The target is a SPOR domain-containing protein from a Peptococcaceae bacterium.

Target sequence: MADWINGPCFYVSCVDGDKFVLLAGPFRTHQEALDLVDKAAKLACKLDRKAAFYSFGTVKMADGHKQGILNKYLGV

Starting minibinder sequence: DDEIEFYFPLRALRSIPSKKASGEARRILRRFESSGSIRIRREGNTAVVRITRDALRRIGISGLLAIIQLALQ

The predicted pose of the binder on its target:
């Protein structure tokens, strides 16, 4: 419940032509997000075949009040 | 206005279709850069894109991806 961050933080992100989605996070360090990009991408492809066509990376946000949609599956 | 800073591996960007990088995209990039609403740079194998939330809302994700492709050539 209270795993949000007040202030700058990082997420694993997913982008297609029309969508920007927060896959995992928030994380306090960029390296934490970077370490999970490949795992999150593989999981996303397993859950949605169209994710094979998305671009995966990381993003720095002004705050971390949103939870990544795959957090539960990734154990974060 | 809040800023969002994307980190795109360059490899990931080449899989995005962007054949219509046109004079319009160049004009939009110039406008938003002059106002400080978007900044695009390359750091090694990563495109680093800083954009305000308002600017992203106005140009959209697809518009942003087209602009990034143009900026990085």
């Amino acid at each position: 419940m209270a795993d949000w961050i007040n202030g700058p933080c990082f997420y694993v992100s997913c982008v297609d032509g029309d969508k920007f989605v927060l896959l995992a996070g928030p994380f306090r360090t960029h390296q934490e997000a970077l370490d999970l990009v490949d795992k999150a991408a593989k999981l996303a492809c397993k859950l949605d075949r169209k994710a094979a066509f998305y671009s995966f990376g990381t993003v720095k946000m002004a705050d971390g009040h949103k939870q990544g949609i795959l957090n539960k599956y990734l154990g974060v | 206005d809040d800023e969002i800073e994307f980190y795109f591996p360059l490899r990931a960007l080449r899989s995005i279709p962007s054949k219509k990088a046109s004079g319009e995209a160049r004009r939009i990039l110039r406008r938003f850069e002059s106002s400080g609403s978007i900044r695009i740079r390359r750091e090694g194998n990563t495109a680093v894109v800083r954009i305000t939330r308002d600017a992203l809302r106005r140009i959209g994700i697809s518009g942003l991806l087209a602009i990034i492709q143009l900026a990085l050539q």

All structures described here are computed rather than measured, as is every judgement of whether a mutation strengthens, weakens or maintains binding.

## Candidate 1: F6→S

The binder's F6, in its first strand, packs against the target's F20 and V59. With F6→S, predicted affinity falls sharply, and the starting design remains the parent. The candidate cannot be placed on the target with confidence. Serine is small and polar, so the likely cause is the loss of a ring that covers two hydrophobic side chains.

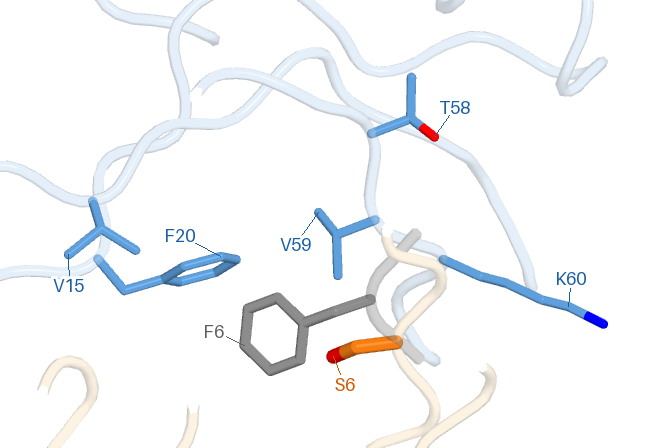
F6→S near target V15, F20, T58, V59 and K60, with the old side chain in gray, the new one in orange and target residues in blue. Only one of the repeated predictions is pictured each time, with dashes for its possible hydrogen bonds; some don't hold up in repeat predictions, and the text doesn't count them.

## Candidate 2: I61→Q

In the binder's fourth helix, I61 rests on the target's loop residues D18 and K19 and on the adjoining F20. The predicted effect of I61→Q is strongly negative. Glutamine only grazes target D16 and G17. Binder I4 gains contact with F20, but binder D2 leaves target A62, and the backbone hydrogen bond from binder S62 to G17 disappears. A polar amide is probably a poor substitute for hydrocarbon against the F20 ring.

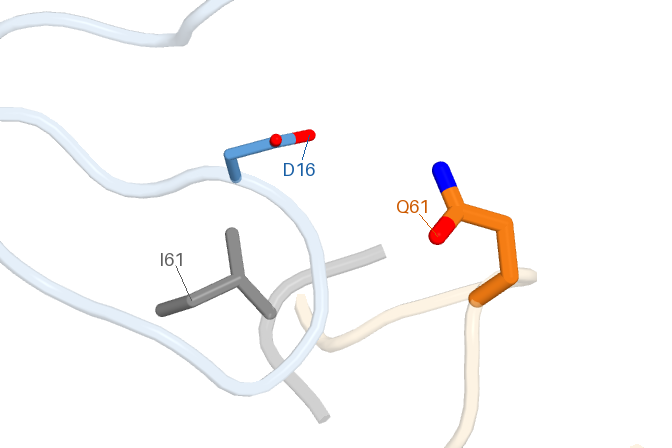
I61→Q near target D16, with the old binder laid onto the new pose.

## Candidate 3: R53→I

The mutation R53→I replaces an arginine in the binder's third helix that makes only glancing contact with target M61. The modelled interface deteriorates, and the parent is kept. Isoleucine has no stable contact with the target, while binder R14 now packs on target F53 and hydrogen bonds to its backbone. These changes do not readily explain the decline.

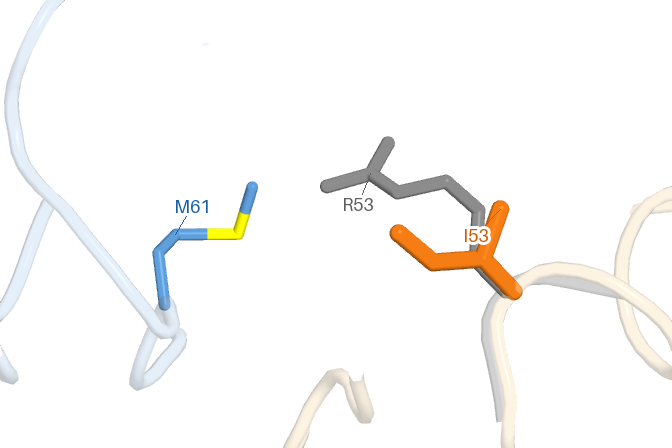
R53→I near target M61.

## Candidate 4: I61→D

Here I61→D puts a short, charged side chain where the binder's isoleucine packs against target D18, K19 and F20. Predicted affinity falls. Aspartate makes no lasting contact, and as with glutamine, binder D2 loses target A62 and binder S62 loses its bond to G17. New packing of binder I4 and L56 on F20, and of binder F6 on target V15, does not compensate. The site appears to prefer a nonpolar residue, and nearby D18 may also repel a carboxylate.

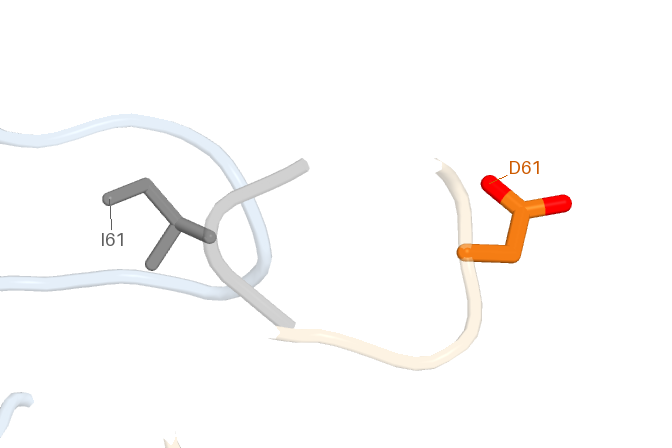
I61→D, with the old binder laid onto the new pose and no target residue close enough to draw.

## Candidate 5: Y7→S

The binder's Y7 lies in the first strand, packing on target H30 and T58 and forming a backbone hydrogen bond with T58. After Y7→S the modelled interface deteriorates severely, and no reliable pose emerges. Serine retains the backbone groups needed for that bond, which suggests that strand pairing also depends on a large side chain lying across the target's surface.

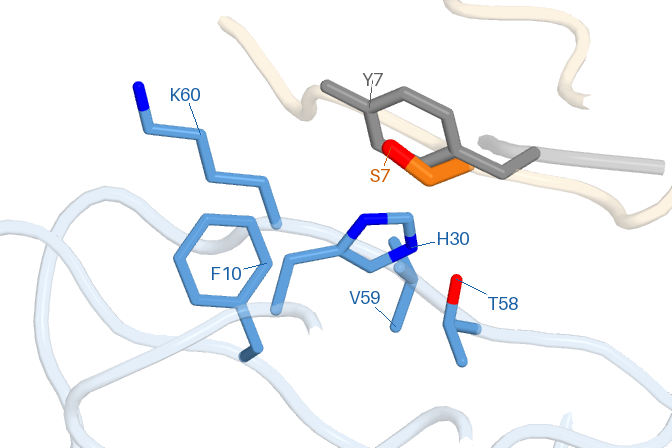
Y7→S near target F10, H30, T58, V59 and K60.

## Candidate 6: I61→F

The mutation I61→F exchanges the binder's branched side chain, seated on target D18, K19 and F20, for an aromatic ring. The predicted effect is negative and large. Phenylalanine keeps those partners and adds target V15, so lost contacts are not the explanation. The rigid ring may be too bulky to settle comfortably here, in which case shape matters as well as hydrophobicity.

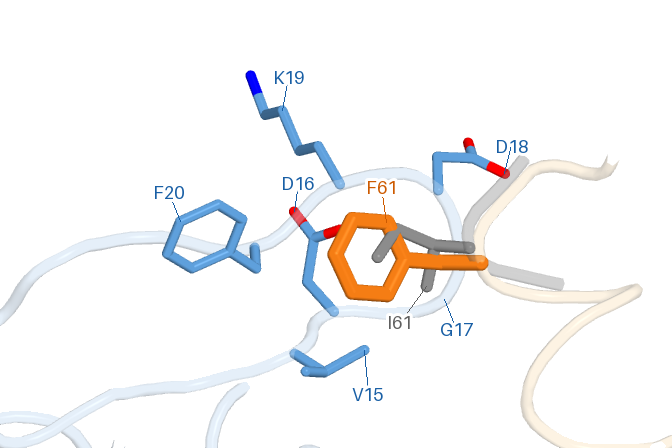
I61→F near target V15, D16, G17, D18, K19 and F20.

## Candidate 7: F6→Y

With F6→Y, a hydroxyl is added to the binder ring that packs on target F20 and V59. Predicted affinity falls steeply, and the model gives no trustworthy arrangement of the complex. The hydroxyl may crowd the site or be buried without a hydrogen bond partner. Together with the serine result, this points to a need for a side chain that is both large and wholly nonpolar.

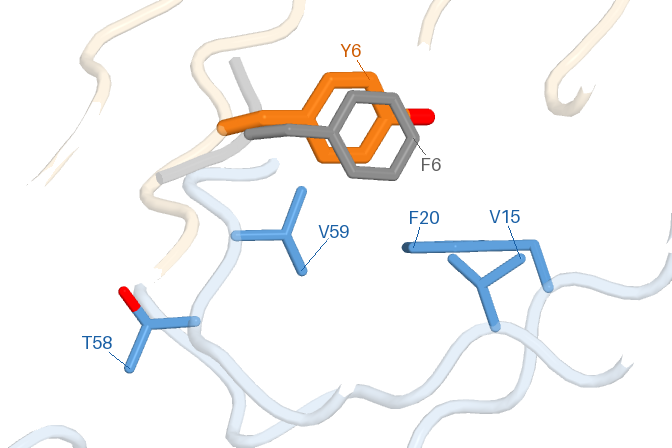
F6→Y near target V15, F20, T58 and V59.

## Candidate 8: A12→D

In the binder's first helix, A12 hydrogen bonds to target S55 through its backbone. The predicted effect of A12→D is positive, and this candidate becomes the parent. Aspartate packs against S55 and hydrogen bonds to it through the side chain. A short polar group probably suits the serine because it can form a bond that alanine's methyl cannot.

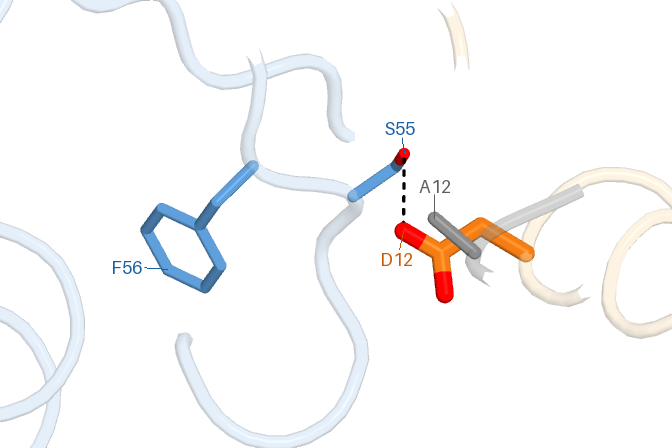
A12→D near target S55 and F56.

## Candidate 9: Y7→F, S15→R and I61→M

This candidate combines Y7→F, S15→R and I61→M. In the parent, binder Y7 packs on target H30 and T58, binder S15 in the first helix has no consistent partner, and binder I61 lies against target G17, D18, K19 and F20. The modelled interface improves, and all three mutations are carried forward alongside D12.

F7 preserves tyrosine's packing and its backbone bond to T58, so the hydroxyl seems dispensable. R15 brushes target A52 and Y54. The binder's M61 keeps D18, K19 and F20 and reaches target V15 in place of G17, and its flexible, nonpolar chain may fit where a rigid ring does not. Because the mutations arrive together, the gain cannot be assigned to any one of them.

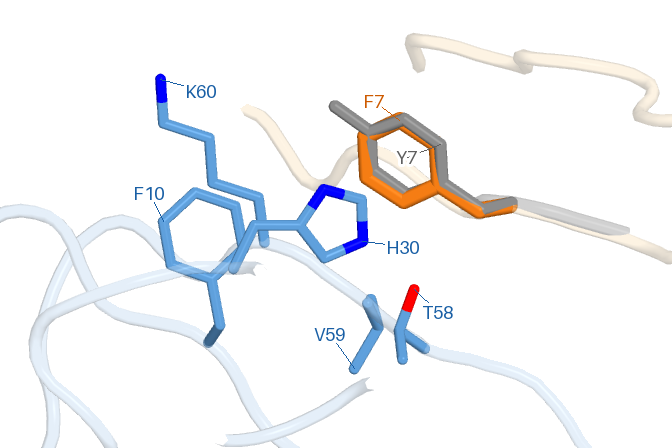
Y7→F near target F10, H30, T58, V59 and K60.

## Candidate 10: F7→Q

The binder's F7 packs on target H30 and T58 and pairs with the T58 backbone. On making F7→Q, predicted affinity falls far below the parent's, and the binding pose becomes uncertain. Glutamine is longer than serine but likewise fails to replace the ring. The position probably needs the broad, flat surface that tyrosine and phenylalanine share.

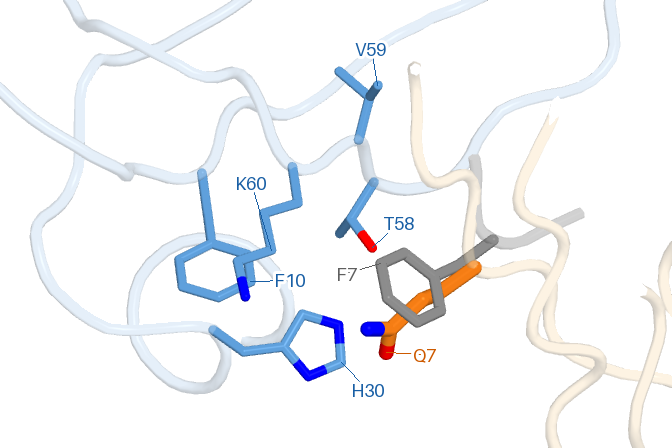
F7→Q near target F10, H30, T58, V59 and K60.

## Candidate 11: R14→A

The mutation R14→A shortens a residue in the binder's first helix that has no persistent target contact in the parent. Predicted affinity is essentially unchanged, and the parent keeps its arginine. Alanine is likewise out of contact, consistent with a position that contributes little to this interface.

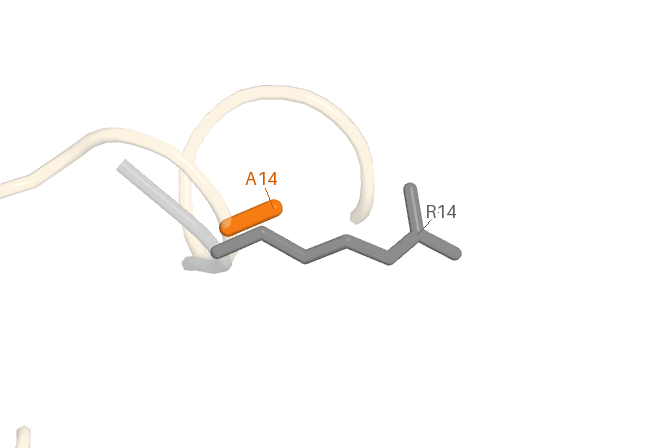
R14→A, with no target residue close enough to draw.

## Candidate 12: E5→Y, F7→I and R15→N

The mutations E5→Y, F7→I and R15→N are made together. Binder E5, in the first strand, forms a backbone hydrogen bond with target K60; binder F7 lies on target H30 and T58; and binder R15 lightly touches target A52 and Y54. The modelled interface deteriorates greatly, and the candidate is set aside. No dependable pose is available to inspect. Losing the ring at position 7 would fit the earlier results, but the other mutations may also contribute.

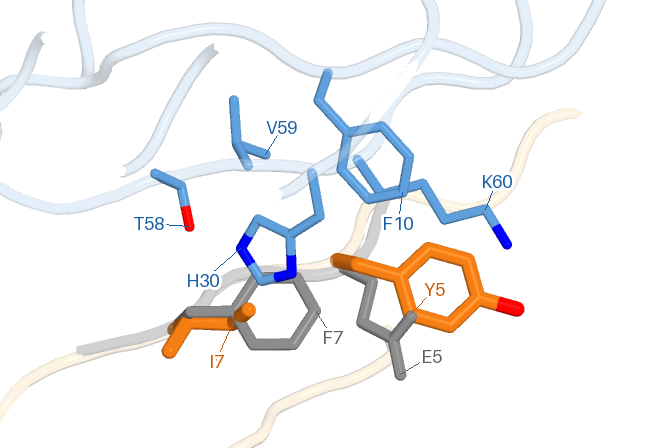
F7→I and E5→Y near target F10, H30, T58, V59 and K60, with the variant laid onto the earlier design's pose.

## Candidate 13: D12→S

The binder's D12 packs on target S55 and hydrogen bonds to it. The predicted effect of D12→S is about neutral, and aspartate stays in the parent. Serine reproduces both interactions. This suggests that the position needs a short hydrogen bonding side chain, with negative charge being optional.

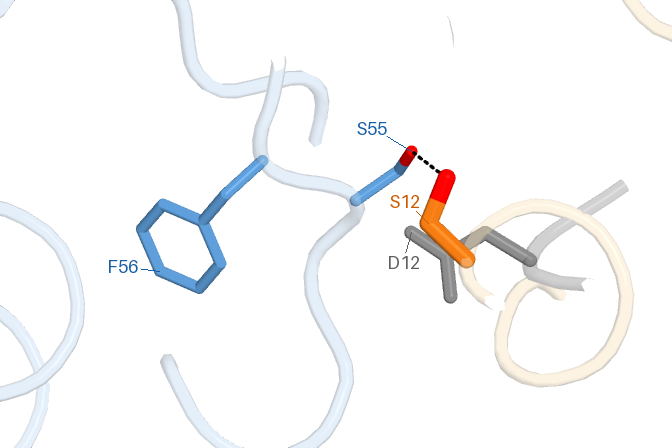
D12→S near target S55 and F56.

## Candidate 14: D12→Q

With D12→Q, the binder residue that packs and hydrogen bonds against target S55 becomes a longer, neutral amide. Predicted affinity falls. Only a backbone bond to S55 remains, as with the original alanine. Elsewhere, binder I4 gains target F20 and binder L65 loses target G17. Since neutral serine is tolerated, length is the likelier problem, with glutamine carrying its polar group too far out to engage S55.

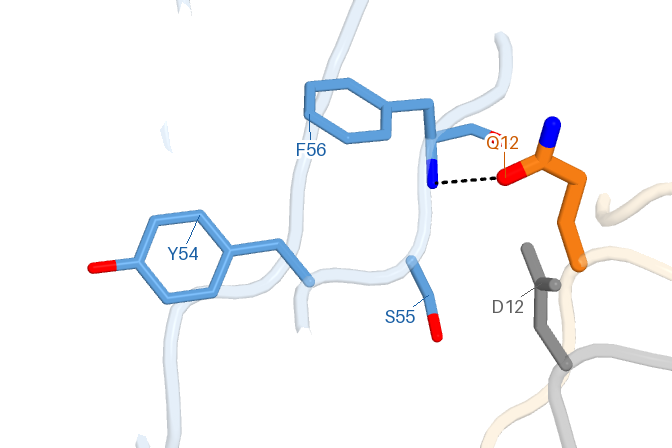
D12→Q near target Y54, S55 and F56.

## Candidate 15: I68→A

The mutation I68→A trims a side chain in the binder's fourth helix that has no sustained contact with the target. The modelled interface improves, making this candidate the new parent. Alanine does not engage the target either, so the contacts offer no explanation. Its strong helix propensity, or a change in the binder's internal packing, might help indirectly.

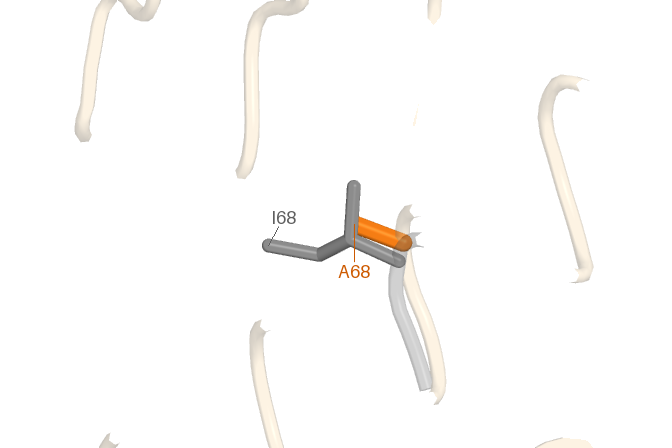
I68→A, with no target residue close enough to draw.

## Candidate 16: F6→M

In F6→M, a flexible nonpolar chain replaces the binder ring that spans target F20 and V59. The predicted effect is negative. Methionine holds on to F20 but loses V59, while binder F8 loses target V15 and binder M61 loses target K19. Unlike serine and tyrosine, it supports a defined pose, probably because it is fully hydrophobic, but it seems too slender to fill the site as phenylalanine does.

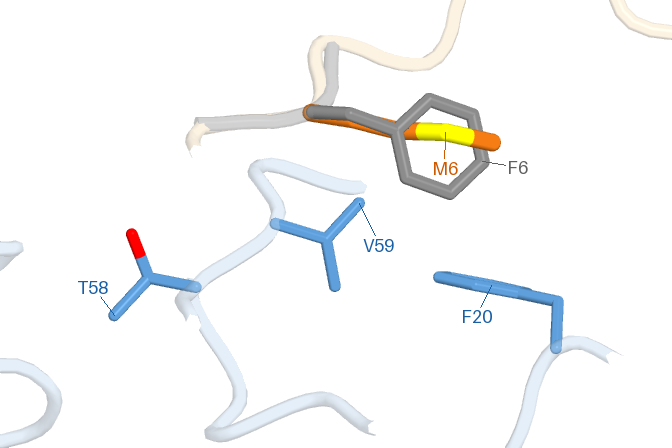
F6→M near target F20, T58 and V59.

## Candidate 17: E5→D, F6→M and K19→T

This candidate carries E5→D, F6→M and K19→T. In the parent, binder E5 pairs with the backbone of target K60, binder F6 packs on target F20 and V59, and the binder's loop residue K19 just skims target D18. Predicted affinity falls, so the parent is retained.

D5 keeps the backbone bond and adds packing on K60, while T19 has no stable partner. M6 again packs only on F20, and binder F8 and M61 again lose target V15 and K19, respectively. These losses match those of F6→M alone, which probably accounts for much of the decline.

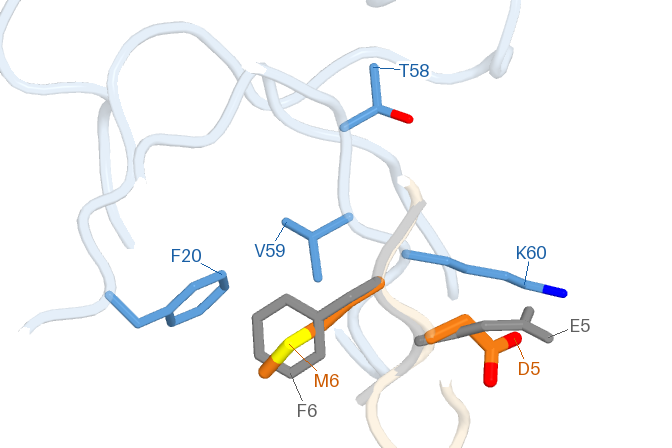
F6→M and E5→D near target F20, T58, V59 and K60.

## The resulting design

The best design is candidate 15, which carries Y7→F, A12→D, S15→R, I61→M and I68→A. Its predicted affinity is far above that of the starting design, and its interface is modelled with confidence.

Final sequence: DDEIEFFFPLRDLRRIPSKKASGEARRILRRFESSGSIRIRREGNTAVVRITRDALRRIGMSGLLAIAQLALQ

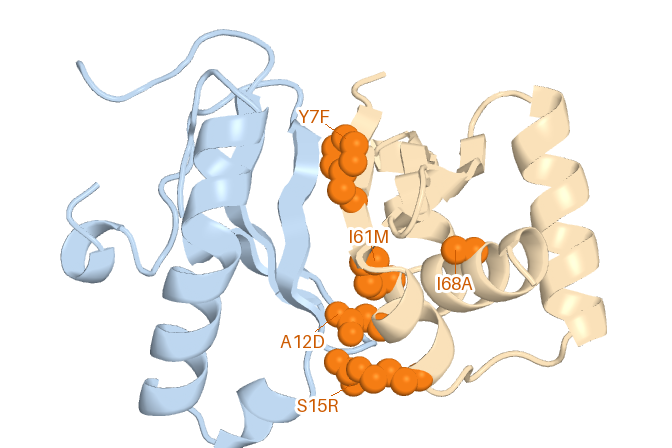
The whole final complex, with the target in pale blue, the binder in pale orange and side chains that differ from the start as orange spheres.

## What the target wants from a binder

The predictions favor a binder whose first strand pairs with the target's backbone, E5 with K60 and F7 with T58, and lays aromatic side chains across the neighbouring surface. Phenylalanine is preferred at position 6, against target F20 and V59, over smaller, more flexible or hydroxyl-bearing alternatives. Position 7 takes phenylalanine or tyrosine against target H30 and T58, and every candidate lacking that ring loses its reliable pose. Binder I4 and F8 extend the packing to target M61 and V15.

At binder position 12, the predictions favor a short hydrogen bonding residue, aspartate or serine, facing target S55, with glutamine apparently too long. Nearby, binder R15 hydrogen bonds to the backbone of target F53 and Y54 in the final model, although its contribution is not isolated.

Binder position 61 suits a medium-sized nonpolar residue, isoleucine or methionine, against target D18, K19 and F20; polar, acidic and bulky aromatic replacements are disfavored. Around it, binder L56 packs on target F20, while binder S62 and L65 engage target G17. Away from the main contacts, the predictions favor alanine at binder position 68 and arginine over isoleucine at 53, for reasons the contacts leave open.